The target is an ESAT-6-like protein from Listeria.

Target sequence: MAGVVRLSPDELRSKSQTYDRSANEIDQILSTLTNLQNELHDIWEGQAMQQFEAQFGELKPKVQSFSDLLNQIGGQLRDVAQIVEETDQQIAGKMGFQ

Starting antibody Fv, with heavy (HC) and light (LC) chains each numbered sequentially: VH: DVQLVESGGGLVQPGGSRKLSCAASGFTFKIYEMHWVRQAPEKGLEWVAYITEDGDITYYADTVKGRFTISRDNPKNTLFLQMTSLRSEDTAMYYCARQKMSENYYNFAMGVWGAGTTVTVSS VL: DIQLTQSPASLAVSLGQRVTISCRASESVSIGSKSRLQWYQQKPGQPPKLLIYAASNLESGVPARFSGSGSGTDFSLNIHPVEEDDIAMYFCQQGFSQPLTFGGGTKLEIK

The two are predicted to dock like this:
């Protein structure tokens, strides 16, 4: 099969925004939980609270890394969209289109 | 040329309704998130509403929630703001704004603005 | 809601001087290295124009004499050297959480 590669720069850019929007939502959740953790620290003392703080301390960097990964995927999709547009423009120039 | 042109403003009585339009040209409208932002006379900017590319997610400022509806018609390259139950404090210049495509991370930057249309609510 | 407080509310400077405009957020608009704060210029009778996005990134077509810095709750817009074309209102905007909010604005005039 001389394959038809169906890549739409517009679709790739649209999908890329979904990854960044999702990363933003995760950042919102993390901010909300961080604020709550600080409030709980002010009103709750003892071993159970220390365990809660430790668990959150382990969770936070993992959530941040996942959010950053989503931003990286969004950026990669935008890079691909740019390559596709540049390649299409180069082909059109060689064939005398536009 | 990338362009946003608002229309539909004017004088309206308190409690009245008005629908604003924003005609987009020079870019692929359907892949951009859009906003309405308003500015009362001699005052600062107030974000009003937001809509995703396909219209499935909308957000509103508390000051307009339940009274205003943002919508879009992608085939017609048009953004709308339906306003109802208008109050004197809704008097403002209303701007249509295109959200900047994210580069590194999402920040809701508004990279393209129309010239605005004025809504005046007076008795 | 995240409130943004700009200072000063207005200032007048001579051509060629440096201007620093501050924006303070009521809570952090940053997570890690991601700062969701923008700066806009609005000249009399015109719509706002994006100058700086994500705290420090210069928008295409904006002169290099504009710069942004800061993180967390404290951000600055710097203009150096100030030119006549810079007579405008300047607004910061956070894009961290809904509702999106703007600062109250800073009016820049030339002496």
């Amino acid at each position: 099969m001389a394959g038809v590669v169906r890549l739409s720069p517009d679709e790739l850019r649209s999908k890329s925004q979904t990854y960044d929007r999702s990363a933003n939502e995760i950042d919102q959740i993390l901010s909300t939980l961080t604020n709550l953790q600080n409030e709980l620290h002010d009103i709750w003392e003892g071993q159970a609270m220390q365990q809660f703080e430790a668990q959150f301390g382990e969770l936070k960097p993992k959530v941040q890394s996942f959010s950053d990964l989503l931003n990286q995927i969004g950026g990669q999709l935008r890079d691909v969209a740019q390559i596709v547009e540049e390649t299409d423009q180069q082909i059109a120039g060689k064939m005398g289109f536009q | 040329d990338v362009q946003l042109v608002e229309s539909g403003g004017g004088l309206v009585q308190p409690g009245g309704s008005r629908k604003l339009s924003c005609a987009a040209s020079g870019f692929t409208f359907k892949i951009y998130e859009m906003h309405w932002v308003r500015q009362a006379p001699e005052k600062g900017l107030e974000w009003v509403a937001y809509i995703t590319e396909d219209g499935d997610i909308t957000y509103y400022a508390d000051t307009v929630k339940g009274r205003f509806t943002i919508s879009r018609d992608n085939p017609k390259n048009t953004l709308f703001l339906q306003m109802t139950s208008l109050r004197s404090e809704d008097t403002a210049m209303y701007y249509c704004a295109r959200q900047k495509m994210s580069e590194n991370y999402y920040n809701f930057a508004m990279g393209v603005w129309g010239a605005g249309t004025t809504v005046t609510v007076s008795s | 809601d995240i409130q943004l407080t700009q200072s000063p509310a207005s200032l007048a400077v001579s051509l060629g001087q440096r201007v620093t405009i501050s924006c303070r957020a009521s809570e952090s608009v940053s997570i890690g290295s991601k700062s969701r704060l923008q700066w806009y210029q609005q000249k009399p009778g015109q719509p706002p124009k994006l100058l700086i996005y994500a705290a420090s990134n210069l928008e295409s077509g904006v002169p290099a004499r504009f710069s942004g810095s800061g993180s967390g709750t404290d951000f600055s817009l710097n203009i150096h050297p100030v030119e006549e074309d810079d007579i405008a209102m300047y607004f910061c905007q956070q894009g961290f959480s809904q509702p999106l909010t703007f600062g109250g604005g800073t009016k820049l005039e030339i002496k």

Every structure and outcome here is computed, and none has been measured.

By the model's reckoning, the LC I31F variant binds about as well as the template, which for now is the starting design. In CDR-L1, LC Ile31 lies against the target's Asp27 and Ser31. Phenylalanine keeps Asp27 but trades Ser31 for Leu30 and Gln64, while LC Arg36 stops packing against Asp27. The ring seems to shift contact around without improving it, and the edit is dropped.

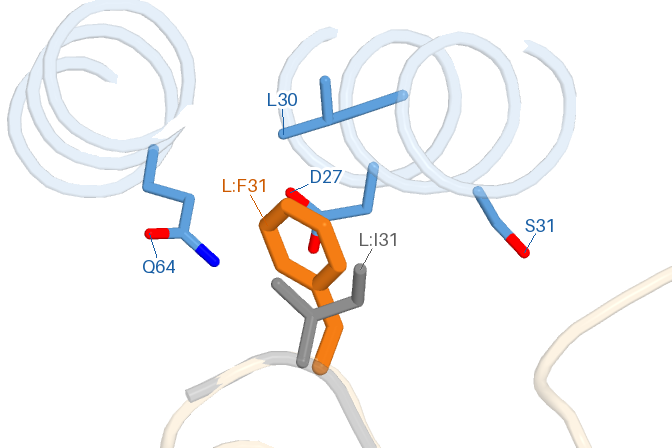
LC I31F near target Asp27, Leu30, Ser31 and Gln64, with the old side chain in gray, the new one in orange and target residues in blue. Each close-up shows one of several predicted models, with close polar atoms joined by dashes; the text counts only contacts that most of the models share.

Predicted binding after LC K34E is weaker. LC Lys34, also in CDR-L1, forms salt bridges with the target's Asp27 and Asp68 and hydrogen bonds with Ser67 and Asn71. Glutamate holds no lasting contact with the target. The likely reason is that this acidic, polar pocket suits a positively charged hydrogen-bond donor, and a carboxylate is the opposite. Lysine stays.

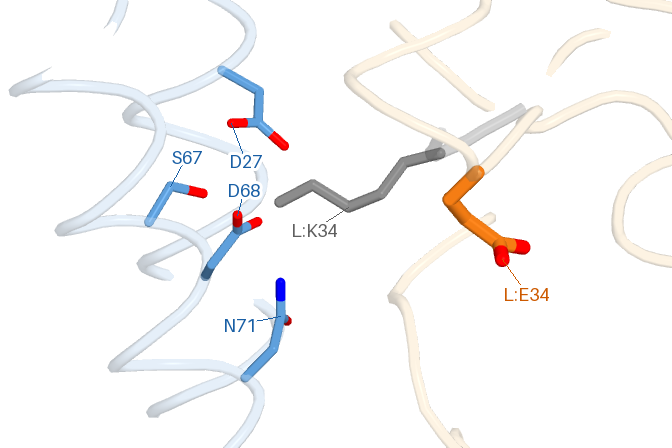
LC K34E with target Asp27, Ser67, Asp68 and Asn71.

With LC F96W, the modelled complex stays about as stable as before. LC Phe96 in CDR-L3 rests on the target's Gln28 and Ser31 and hydrogen-bonds to Gln28 through its backbone. Tryptophan preserves all of this and adds a side-chain hydrogen bond to Gln28, although LC Arg36 again loses its packing on Asp27. Either aromatic appears to serve, so the template is unchanged.

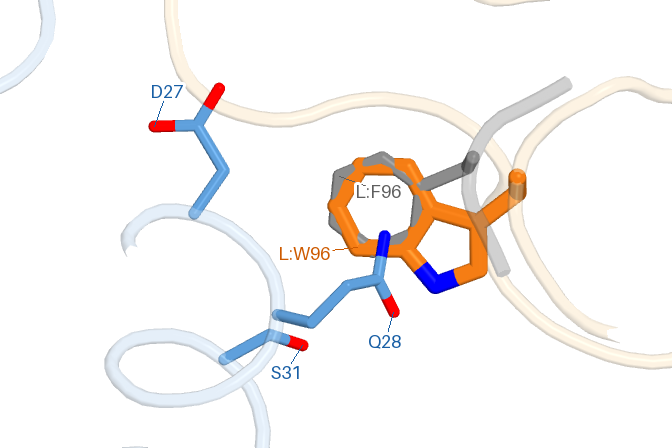
LC F96W with target Asp27, Gln28 and Ser31.

Here HC N104L is examined. Computed binding is essentially unaffected by it. This CDR-H3 position only grazes the target's Asn71, whether it holds asparagine or leucine. Nearby, HC Ser102 swaps a hydrogen bond to target Asp20 for one to Gln17, and the backbone of HC Glu103 lets go of target Arg78. Leucine probably finds too little surface to bury, and it is not kept.

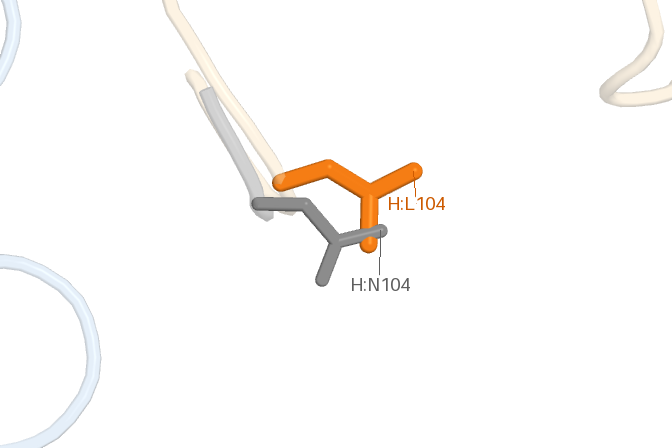
HC N104L, with no target residue close enough to be drawn.

When HC S102R/LC R36H is applied, the hold on the target is expected to weaken. HC Ser102 in CDR-H3 hydrogen-bonds to the target's Asp20 and, through its backbone, to Gln17 and Arg78. Arginine gives up those bonds for a salt bridge with Asp20, and brings its positive charge close to Arg78.

On the other chain, LC Arg36 has a salt bridge with target Asp27 and a hydrogen bond to Asn24, whereas the shorter, mostly neutral histidine just brushes Asn24. Charge repulsion and the lost bridge are both plausible costs, but the paired edits cannot be judged separately. Neither is kept.

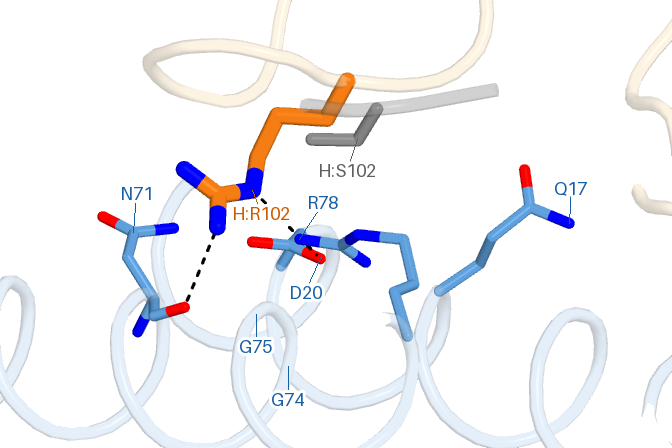
HC S102R with target Gln17, Asp20, Asn71, Gly74, Gly75 and Arg78.

The complex formed with HC N104Y/LC S97N is predicted to be little different from the template's. HC Tyr104 skims the target's Asp20 as well as Asn71, and CDR-L3 position 97 remains only just in reach of target Gln28. Both positions sit at the rim of the interface, which may be why larger side chains achieve so little. The pair is set aside.

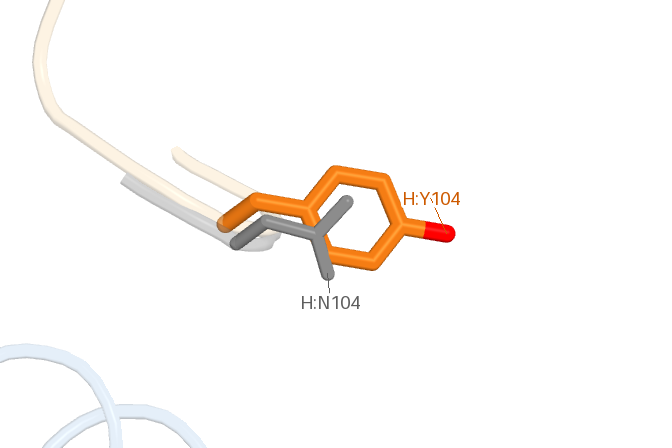
HC N104Y, which has no target residue near enough to show.

By the model's reckoning, the HC I31V variant is about as good a binder as the template. In CDR-H1, valine covers the target's Asp10 and Ser14 just as isoleucine does, though HC Ser102 loses its hydrogen bond to target Asp20. Isoleucine's extra carbon seems to matter little here, and the edit is not adopted.

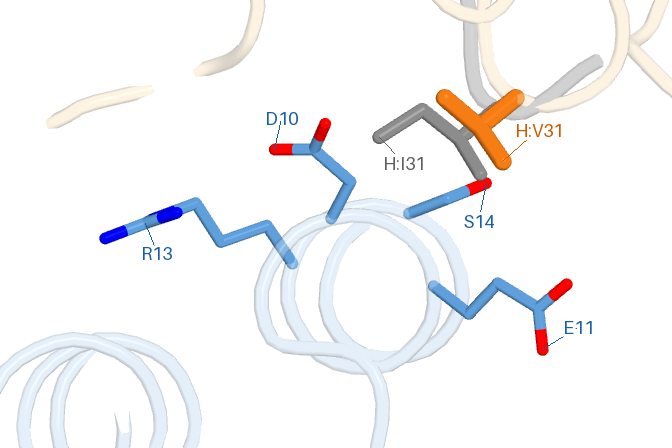
HC I31V with target Asp10, Glu11, Arg13 and Ser14.

Binding after HC Y106I is predicted to be stronger. HC Tyr106 in CDR-H3 lies across the target's Asp20, Arg21 and Asn24, and isoleucine keeps only Asp20 and Asn24. The gains appear elsewhere, as HC Ile31 packs against target Arg13, LC Ile31 against Leu30 and LC Arg36 against Asn24. Meanwhile, HC Thr28 loses its hydrogen bond to target Asp10, and LC Arg36 its packing on Asp27.

Removing tyrosine may let the loops settle better against the helical surface, though the contacts at position 106 alone do not explain the gain. This variant becomes the template.

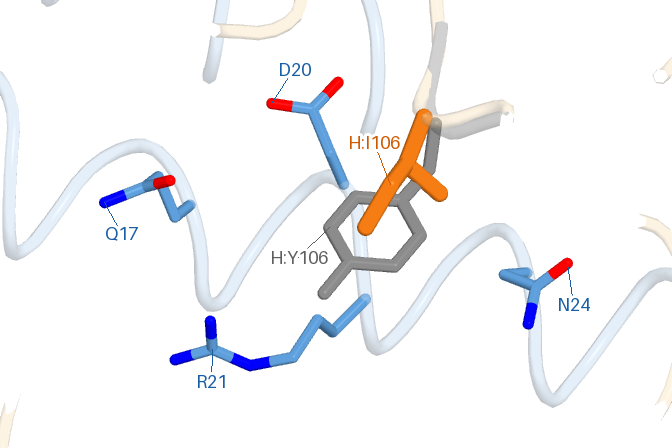
HC Y106I with target Gln17, Asp20, Arg21 and Asn24.

With HC F108G, the complex is computed to hold together much as before. HC Phe108 in CDR-H3 makes only glancing contact with the target's Asn24, and glycine makes no steady contact. HC Ile106 shifts from target Asn24 to Arg21, HC Ser102 gains a hydrogen bond to Arg78, and HC Met101 comes off Gln17. The ring apparently contributes little to binding, but removing it brings no benefit, so it stays.

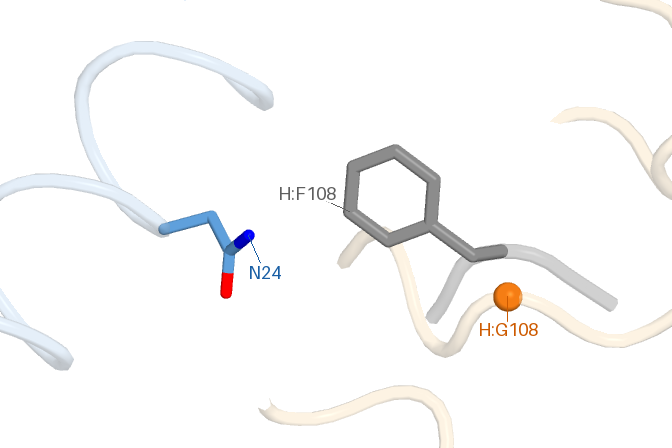
HC F108G with target Asn24.

Here HC I106F is examined. Predicted binding is largely unaffected by it. Phenylalanine keeps the target's Asp20 and exchanges Asn24 for Gln17 and Arg21. Since this ring does about as well as isoleucine, bulk alone is unlikely to be tyrosine's drawback. Its hydroxyl, which makes no hydrogen bond to the target, is a more plausible suspect. The template retains isoleucine.

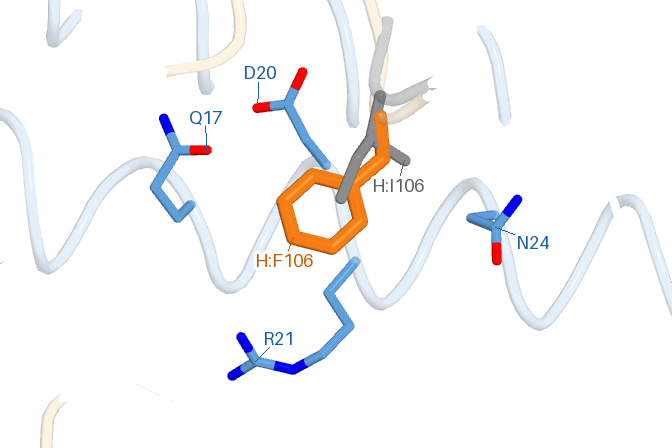
HC I106F with target Gln17, Asp20, Arg21 and Asn24.

When LC K34T is applied, modelled binding weakens sharply. Threonine loses lysine's salt bridges to the target's Asp27 and Asp68, along with the hydrogen bonds to Ser67 and Asn71. Some packing by HC Ile31, HC Ser102 and LC Ile31 goes too. Threonine is neutral, so repulsion is not needed for an edit here to hurt. Together with the glutamate variant, this suggests that the pocket depends on lysine's reach and positive charge, and the edit is discarded.

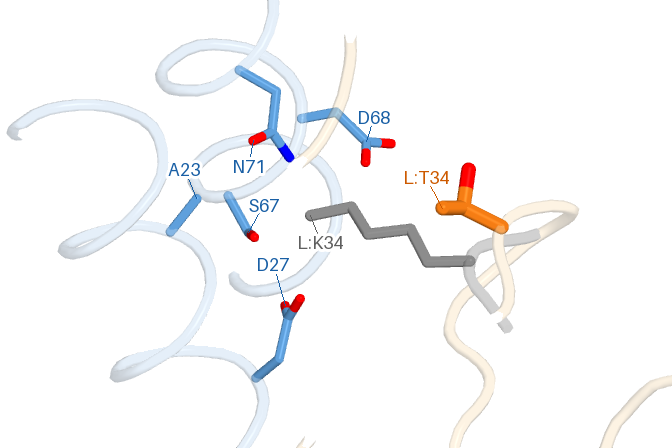
LC K34T with target Ala23, Asp27, Ser67, Asp68 and Asn71.

The complex bearing HC F108A is predicted to be about as tight as the template's. Like glycine, alanine gives up the faint touch on the target's Asn24, and HC Ile106 again moves from Asn24 to Arg21. This supports the idea that position 108 does little at the interface. Phenylalanine remains.

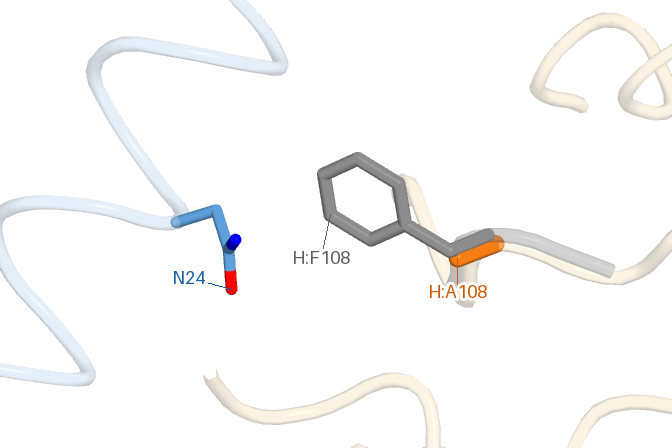
HC F108A with target Asn24.

By the model's reckoning, the LC I31V variant is a stronger binder than the template. LC Ile31 now touches the target's Asp27, Leu30 and Ser31, while valine touches only Asp27. Around it, however, the backbone of LC Phe96 gains a hydrogen bond to target Asn24 as LC Arg36 loses its own. LC Ser97 settles onto target Gln28, and HC Ile106 onto Arg21.

A smaller side chain may allow CDR-L3 to sit closer, which would fit with the larger phenylalanine bringing no gain earlier. Valine joins HC Y106I in the template.

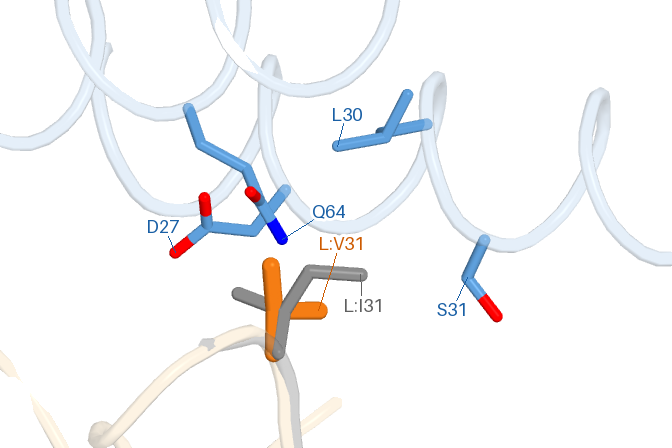
LC I31V with target Asp27, Leu30, Ser31 and Gln64.

Binding after HC E33Y/M101Y is computed to be stronger. In CDR-H1, HC Glu33 has a salt bridge with the target's Arg21, whereas tyrosine hydrogen-bonds to that arginine and packs against Gln17. In CDR-H3, HC Met101 lies on target Gln17 and Arg78. Tyrosine keeps both, extends over Arg13, and hydrogen-bonds to Ser16 and the Arg13 backbone.

There are costs, as HC Glu53 also loses its salt bridge to target Arg21, HC Thr52 its packing on Arg21, and HC Ser102 its packing on Asp20. Rings that cover long polar side chains while offering a hydroxyl seem to outweigh these losses. Neither edit can be credited alone, and both enter the template.

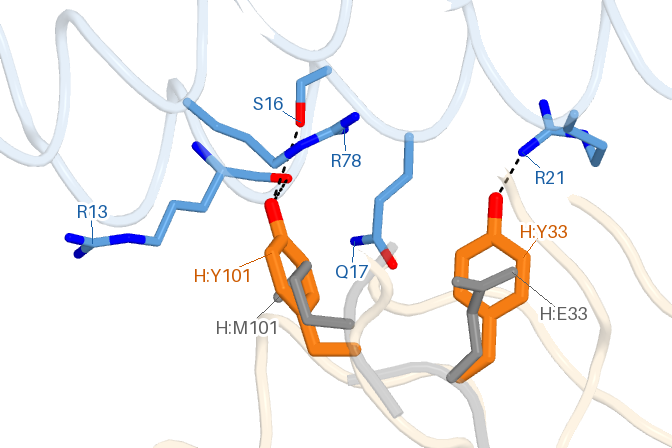
HC E33Y/M101Y with target Arg13, Ser16, Gln17, Arg21 and Arg78.

Owing to LC F96S, the predicted complex weakens severely. In the template, LC Phe96 spans the target's Asp27, Gln28 and Ser31, and its backbone hydrogen-bonds to Asn24 and Gln28. With serine, the model cannot place the antibody reliably, so there are no new contacts to interpret. Because tryptophan is tolerated, a reasonable inference is that a large ring supplies packing and steadies the loop for those backbone bonds. The edit is rejected.

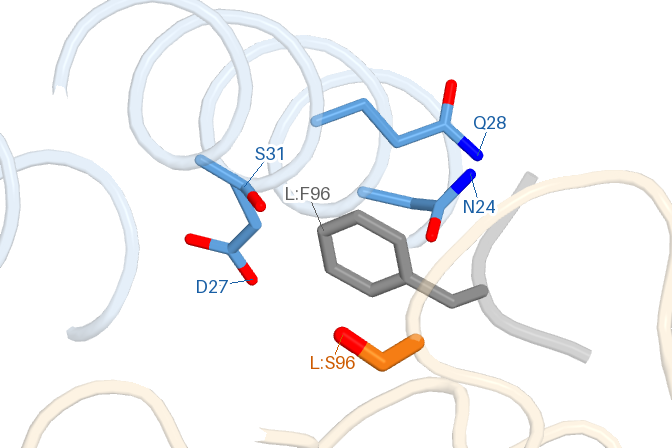
LC F96S with target Asn24, Asp27, Gln28 and Ser31.

The best design overall carries HC E33Y/M101Y/Y106I and LC I31V. It is predicted to bind far better than the starting design, with a confidently modelled interface.

Final sequence: VH: DVQLVESGGGLVQPGGSRKLSCAASGFTFKIYYMHWVRQAPEKGLEWVAYITEDGDITYYADTVKGRFTISRDNPKNTLFLQMTSLRSEDTAMYYCARQKYSENYINFAMGVWGAGTTVTVSS VL: DIQLTQSPASLAVSLGQRVTISCRASESVSVGSKSRLQWYQQKPGQPPKLLIYAASNLESGVPARFSGSGSGTDFSLNIHPVEEDDIAMYFCQQGFSQPLTFGGGTKLEIK

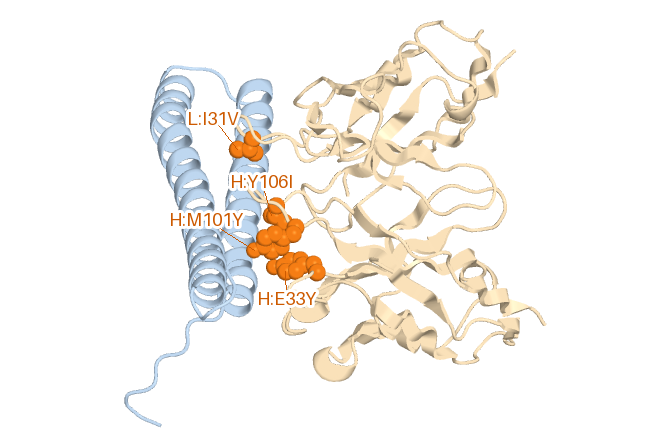
The whole final complex, with the target in pale blue, the binder in pale orange and side chains that differ from the start as orange spheres.

On this polar, helical target, the predictions favor keeping lysine at LC 34, in the pocket formed by the target's Asp27, Ser67, Asp68 and Asn71. They also favor a large aromatic at LC 96, over target Gln28 and Ser31. LC Arg36 pairs with target Asp27 and looks worth retaining, although it is never edited alone.

Around those anchors, the predictions favor valine at LC 31 and a nonpolar side chain, isoleucine or phenylalanine, at HC 106 beside target Asp20. Tyrosines at HC 33 and HC 101 are favored as a pair, combining packing with hydrogen bonds along the target's Arg13 to Arg21 stretch. Isoleucine or valine serves at HC 31, while the edits tried at HC 104, HC 108 and LC 97 make little difference.

The predictions argue against an acidic or short neutral residue at LC 34, a small polar one at LC 96 and, less certainly, a positive charge at HC 102 next to target Arg78. They also caution against judging a side chain only by how much it touches, since a smaller one can do better when its neighbors gain contact.